Scientist: A tyrosine sits among the helices of our target, the carbohydrate diacid transcriptional activator CdaR from Eubacteriales, offering both a ring and a hydroxyl to a 67-residue minibinder.

The target sequence is MKENVTFYRDLVVDHMLICYKREVDLQRLIPEKVDYLYRLDEEKKLDFVHTLFCYADHGFDMSETAKVLHIHYNTLKYRITRIQELTGFNLHVPGRCAELLIIKRILLLLGRPID

The starting binder is DEELFDLALQALRFAIDYYSRGNPTEEEIEKHIRISRKALRSAFPGEVSDEELERRLRRAFYRLRRQ

Here is the predicted structure of the unmutated complex.
């Protein structure tokens, strides 16, 4: 149902990014702040990258995201607050969720792990 | 599929903003318009005319210059 629409969306975005990859370095499209989260997760054994993109996958729904991640709501609230502090992202502005989903497709195309 | 087309434009706009660090030259804008035109035509064959595609691309990438 909704999964079919999400799958088609991802195929379209992936197709566009493959065309882009031929002309530009896709790594330059990744915000430095996202690379910073990857380094923190690796160094401190954290799960911030996975948490962020899971949150975006669920439309910034705190309850649904907490269920999917198998953590308590307050734990997720802490993680999202920390992520915003560390990255400077204001996650709750128009368009941010779509931007993160595009970044997710770039990361996947580059072979970067998310979960 | 108007919603997916708008998402695609948003993605391409995001790309130029990050590639240029928010300050693209005209040459960079024209390069990204060329890449985006090819990609969008490939992804959405026949959904919009070539004229409308070009108009939407230029509006999205040159909006500050129109103001």
């Amino acid at each position: 149902m909704k999964e079919n629409v999400t799958f088609y969306r991802d195929l379209v975005v992936d197709h566009m990014l493959i065309c882009y990859k031929r002309e530009v370095d896709l790594q330059r499209l990744i915000p430095e702040k996202v690379d910073y989260l990857y380094r923190l997760d690796e160094e401190k054994k954290l799960d911030f990258v996975h948490t962020l993109f899971c949150y975006a996958d669920h439309g910034f729904d705190m309850s649904e995201t907490a269920k999917v991640l198998h953590i308590h709501y307050n734990t997720l609230k802490y993680r999202i607050t920390r992520i915003q502090e560390l990255t400077g992202f204001n996650l709750h502005v128009p368009g941010r969720c779509a931007e993160l989903l595009i970044i997710k497709r770039i990361l996947l195309l580059l072979g970067r792990p998310i979960d | 599929d108007e919603e997916l087309f708008d998402l695609a434009l948003q993605a391409l706009r995001f790309a130029i903003d990050y590639y240029s660090r928010g300050n693209p030259t005209e040459e960079e804008i024209e390069k990204h318009i060329r890449i985006s035109r090819k990609a969008l035509r490939s992804a959405f064959p026949g959904e919009v005319s070539d004229e409308e595609l070009e108009r939407r691309l230029r509006r999205a990438f040159y909006r500050l210059r129109r103001q």

Colleague: That tyrosine is the target's Y20. All structures and binding changes here are computed, not measured.

Scientist: What does F to I at position 14, in the binder's first helix, do?

Colleague: Predicted binding is about the same. Neither version docks convincingly, so there are no contacts to compare, and the parent sequence stays.

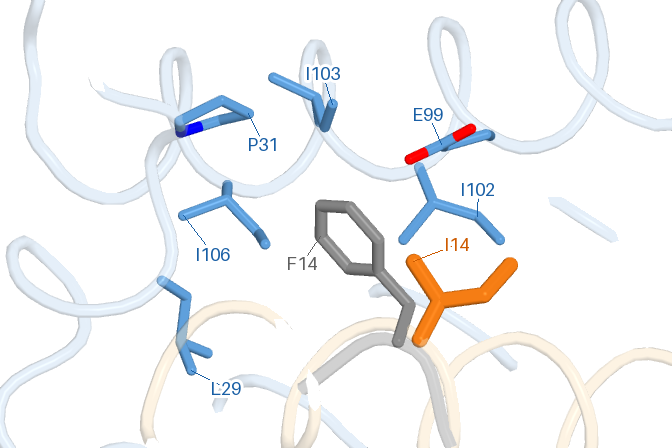
F to I at position 14 near target L29, I102 and I103, with the old side chain gray, the new one orange and target residues blue. Only one of the repeated predictions is pictured each time, with dashes for its possible hydrogen bonds; the text goes by what most predictions agree on, which may be fewer bonds.

Scientist: And A to I at position 15?

Colleague: Computed binding goes up greatly. A credible pose appears, with I15 against target L17, Y20 and L29. The larger side chain probably fills a hydrophobic patch that alanine cannot. This becomes the parent sequence.

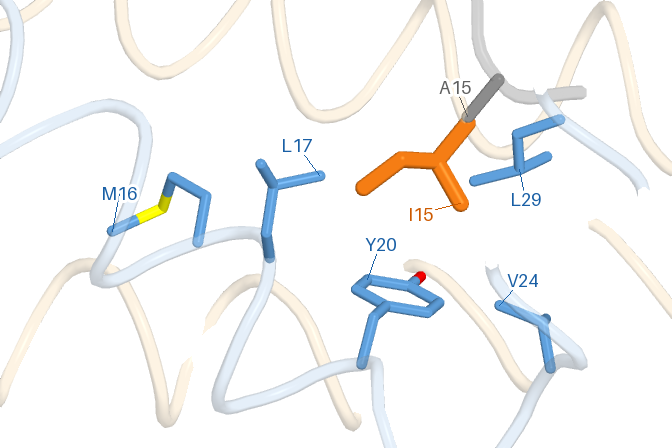
A to I at position 15 near target L17, Y20 and L29.

Scientist: In the second helix, I to L at position 35?

Colleague: That is predicted to weaken binding. Both residues touch target Y20 and E23, but binder A11 loses target M16. Isoleucine's shape may seat the binder better, and it stays.

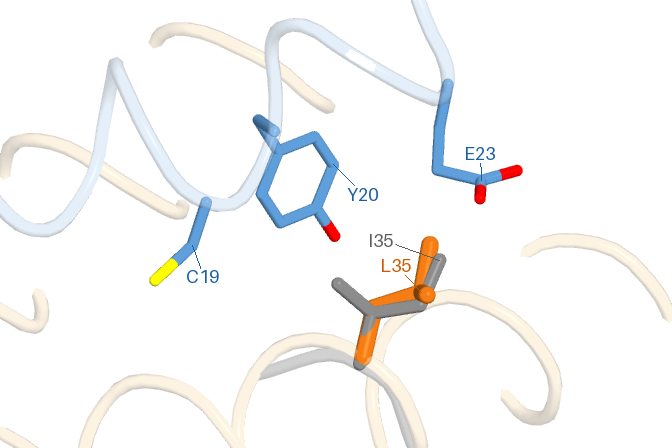
I to L at position 35 near target C19, Y20 and E23.

Scientist: L to E at position 12, with F to Y at position 14?

Colleague: The design is a far poorer predicted binder, with no reliable pose. L12 lay against target M16 and Y20, and F14 against target E99, I102, I103 and I106. Either new polar group could be costly in such greasy surroundings.

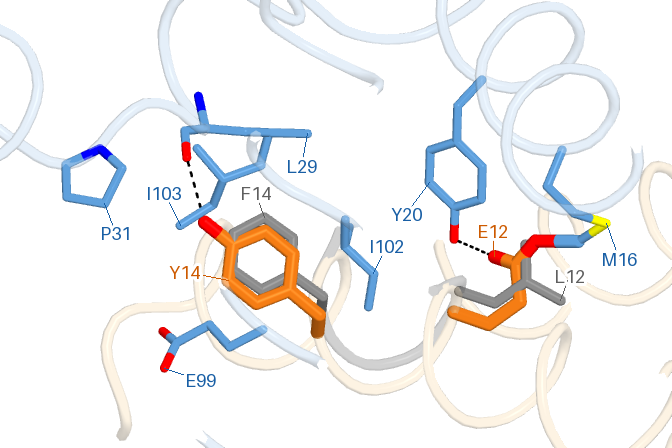
L to E at position 12 and F to Y at position 14 near target M16, Y20 and I102.

Scientist: F to H at position 14 alone?

Colleague: Computed binding goes down. Histidine keeps target E99 and I102 but loses I103 and I106, though binder Y18 gains a hydrogen bond to target E99. The smaller, polar ring seems less suited to those isoleucines.

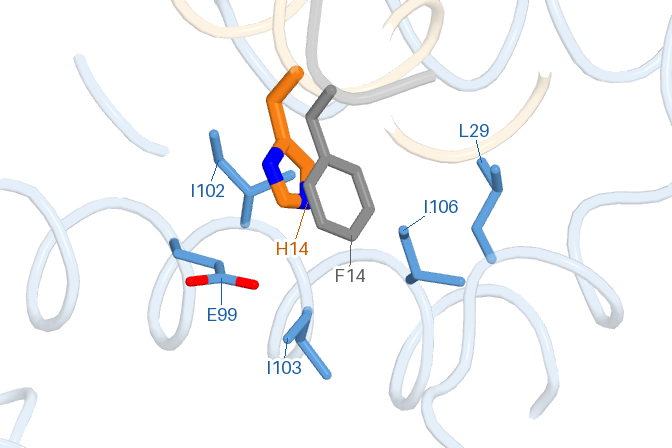
F to H at position 14 near target E99, I102, I103 and I106.

Scientist: L to K at position 7, plus Q to M at position 10?

Colleague: The pair is predicted to impair binding. K7 meets target R9 and V13 as leucine did, and M10, like glutamine, only grazes target I102. Binder E3 gains a salt bridge to target R9 while A11 loses target M16; the contacts give no clear cause.

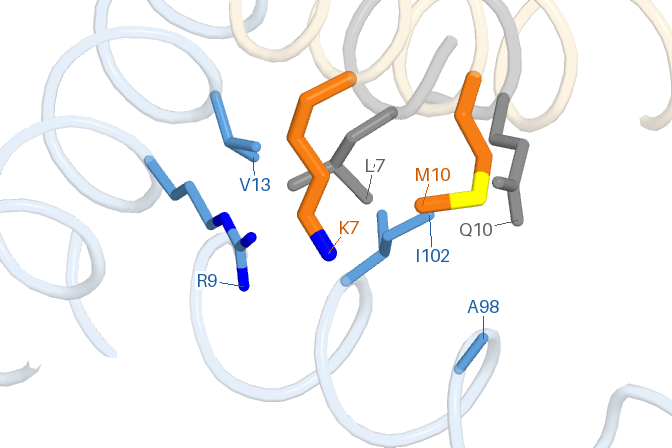
L to K at position 7 and Q to M at position 10 near target R9, V13 and I102.

Scientist: A to Q at position 11 and A to L at position 39?

Colleague: Computed binding falls sharply, and docking becomes uncertain. A11 sat against target M16 and I102, and A39 against target M16 and C19. Either replacement may fit badly there.

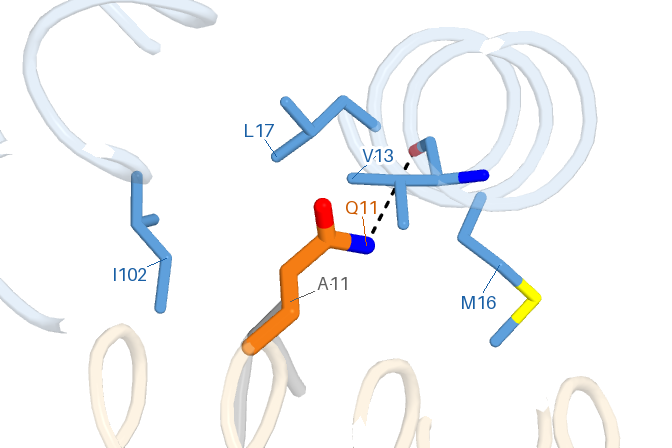
A to Q at position 11 near target V13, M16, L17 and I102.

Scientist: What about L to A at position 4, K to R at position 31, S to P at position 36 and A to L at position 39?

Colleague: They are predicted to weaken binding greatly, leaving no dependable pose. In the parent sequence, L4 touches target Y8 and V12, K31 pairs with target E23, and S36 hydrogen-bonds to target Y20. Proline lacks that hydroxyl and disrupts helices, but no edit is isolated.

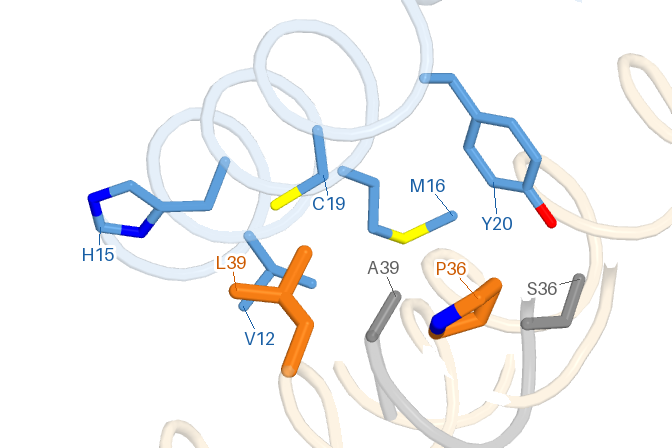
S to P at position 36 and A to L at position 39 near target M16, C19 and Y20.

Scientist: K to R at position 38 with A to I at position 43?

Colleague: This is a better predicted binder. Alanine touched only target H15, whereas I43 also reaches V12 and M16, and the pose shifts. Position 38 has no lasting contact either way. Added hydrophobic coverage plausibly helps, though the edits are not separated. Both enter the parent sequence.

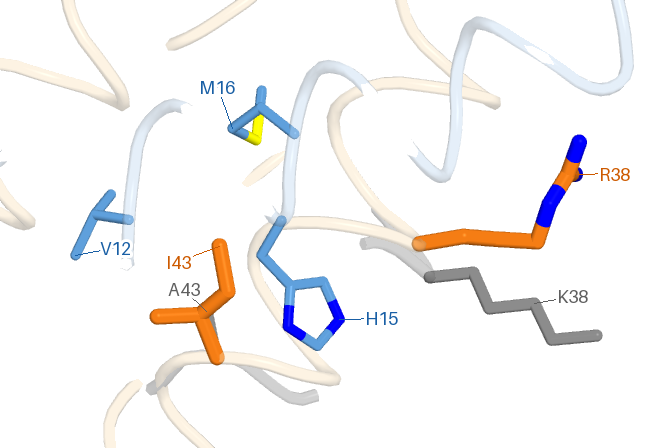
K to R at position 38 and A to I at position 43, with target V12, H15 and M16.

Scientist: A to E at position 8, and F to I at position 44, in a loop?

Colleague: Computed binding drops steeply, with no trustworthy pose. A8 rested on target M16, an awkward neighbour for a charge, while F44 brushed target Y8 and V12. Either edit could be responsible.

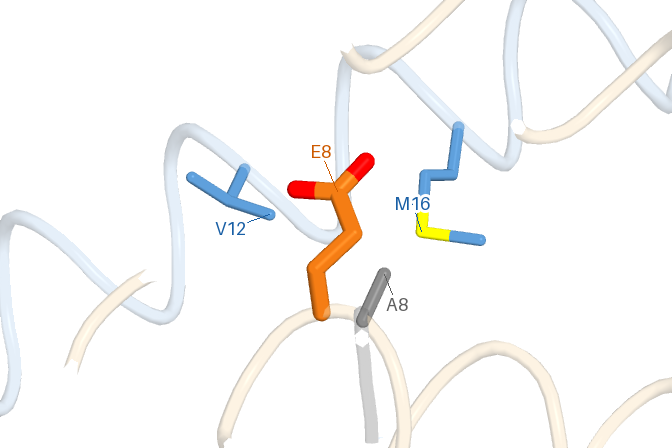
A to E at position 8 near target V12 and M16.

Scientist: Take L to H at position 7, F to I at position 14, Y to L at position 18 and H to M at position 32.

Colleague: Together they are predicted to improve binding. The pose moves again, engaging positions 7, 14 and 18, which had no stable contact in the parent sequence. H7 meets target R9, I14 meets target A98, E99 and I102, and L18 meets target L29, P31, E99 and I103. M32 gives up histidine's backbone hydrogen bond to target Y20 but touches Y20 and V24. Broader nonpolar contact may explain the gain, and all four carry forward.

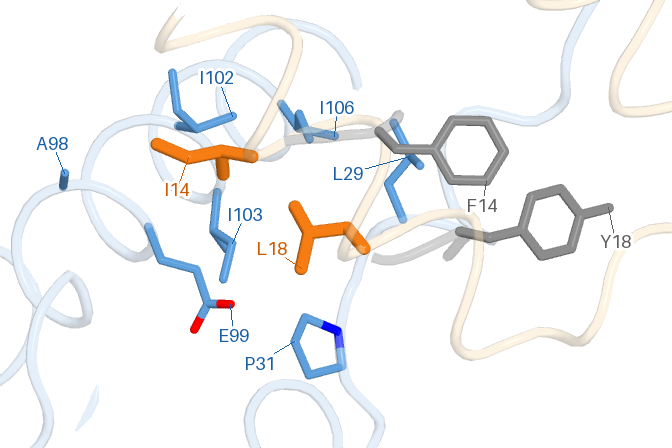
F to I at position 14 and Y to L at position 18 near target L29, E99 and I102, with the old binder laid onto the new pose.

Scientist: G to P at position 22 and K to E at position 31?

Colleague: That design is a much poorer predicted binder. K31 hydrogen-bonded to the backbone of target E23, whereas E31 brings a like charge close to it. P22 loses glycine's faint contact with target R28. Repulsion, helix strain or both could contribute.

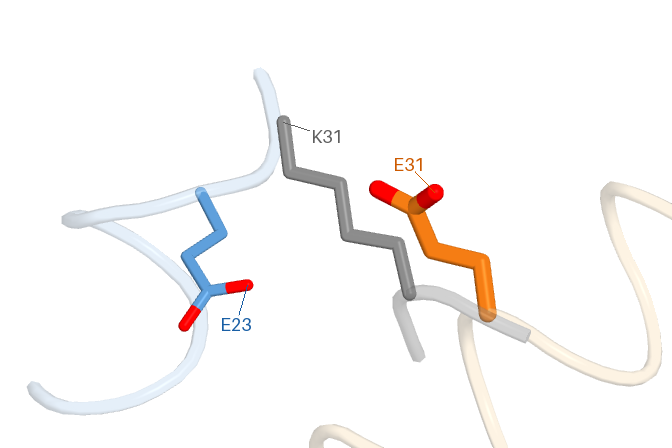
K to E at position 31 near target E23.

Scientist: L to K at position 12, I to L at position 14, R to Q at position 38 and S to G at position 42?

Colleague: Computed binding goes far down, and no convincing pose remains. R38 had formed a salt bridge with target E23, and S42 a hydrogen bond with target H15. The edits remove both partners and put a charge where L12 met target M16, so the cause is unresolved.

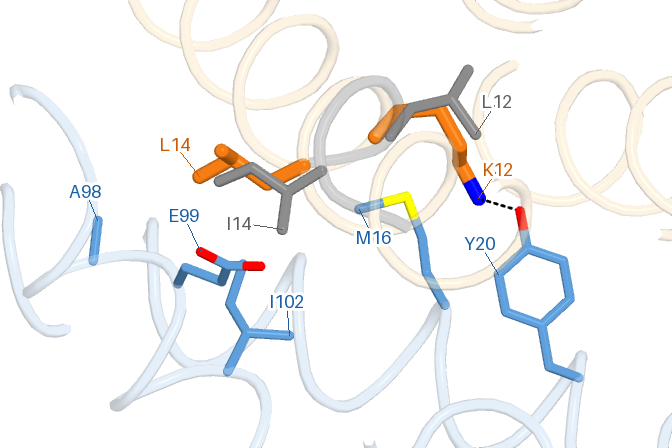
L to K at position 12 and I to L at position 14 near target M16, Y20 and I102.

Scientist: I to L at positions 14 and 15, M to E at position 32 and F to I at position 44?

Colleague: These are predicted to impair binding severely, again without a reliable pose. They reshape I14 beside target I102, I15 beside target L17 and Y20, and F44 beside target V12. They also introduce a charge where M32 touched target Y20 and V24. Any could matter.

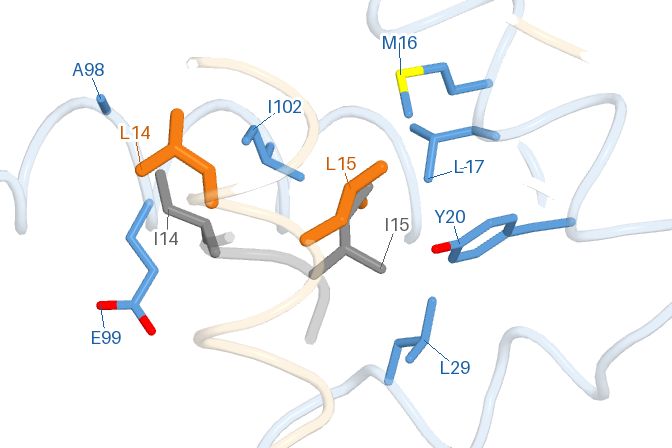
I to L at positions 14 and 15 near target L17, Y20 and I102.

Scientist: A to I at position 39?

Colleague: Predicted binding is essentially unchanged. I39 adds target Y20 to alanine's M16 and C19, but binder L12 and L40 lose target M16, and I35 loses target C19. Gains and losses may cancel. The parent sequence stays.

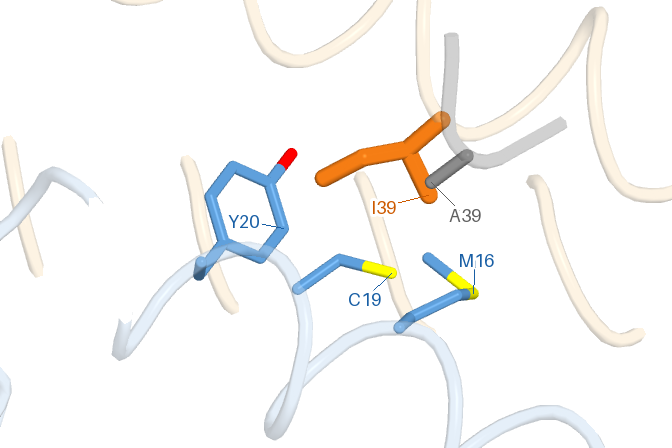
A to I at position 39 near target M16, C19 and Y20.

Scientist: Y to E at position 19 with R to G at position 21?

Colleague: Computed binding goes down a long way. E19 keeps target L29 but loses tyrosine's contact with target R28. G21 gives up arginine's salt bridge to target E99, and escaping the like charge of target R96 apparently does not compensate.

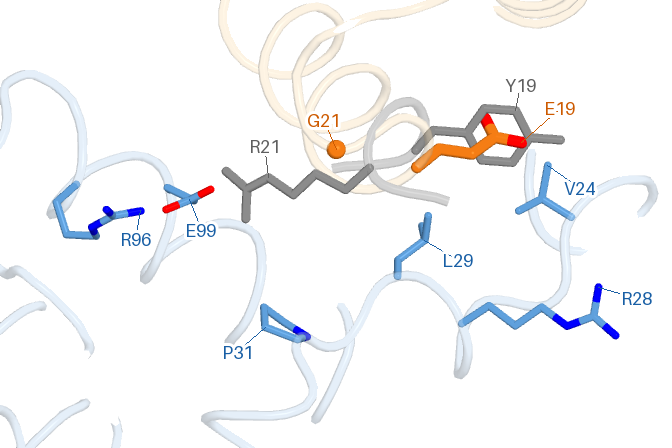
Y to E at position 19 and R to G at position 21 near target R28, L29, R96 and E99.

Scientist: I to V at position 35 and F to L at position 44?

Colleague: The result is a poorer predicted binder. V35 keeps target Y20 and E23 but loses C19, and L44 no longer holds target V12. The smaller side chains probably fall short.

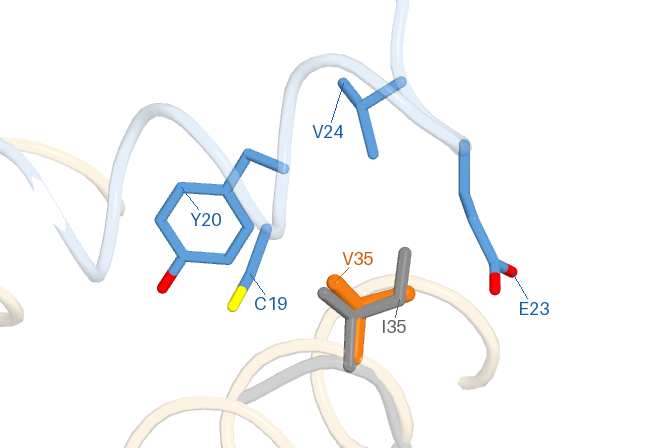
I to V at position 35 near target C19, Y20 and E23.

Scientist: L to G at position 12 with A to I at position 39?

Colleague: This is predicted to strengthen binding greatly. G12 only skims target M16 and Y20, while I39 touches target M16, C19 and Y20. Binder A11 gains target M16, and I15 gains target I102 while losing L17. Since I39 alone changed little, glycine makes the difference in this background, perhaps by relieving crowding. Both edits are kept.

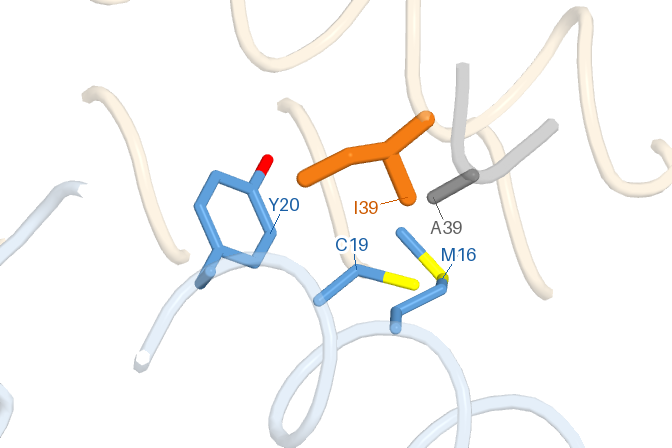
A to I at position 39 beside target M16, C19 and Y20.

Scientist: Which design is best overall?

Colleague: That one, a far better predicted binder than the start, with a confidently modelled interface.

Its sequence is DEELFDHALQAGRIIIDLYSRGNPTEEEIEKMIRISRRILRSIFPGEVSDEELERRLRRAFYRLRRQ

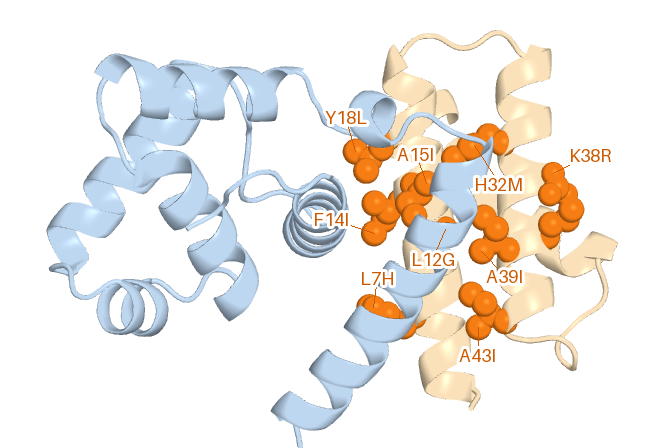
The final complex, with the target pale blue, the binder pale orange and side chains that differ from the start as orange spheres.

Scientist: So what does this target want?

Colleague: The predictions favor hydrophobic side chains fitted around target M16 and Y20: binder I15, M32, I35, I39 and I43, with small residues at 11 and 12. Binder I14 and L18 cover the target patch around I102 and I103, Y19 lies along target R28 and L29, and L4 and F44 cover target V12. Polar support comes from binder S36 to target Y20, R38 to target E23, and R21 to target E99.

They disfavor polar residues at 14 and leucine at 35. Charges near target M16, an acid facing target E23 and helix prolines also look worth avoiding, though those appear only alongside other edits.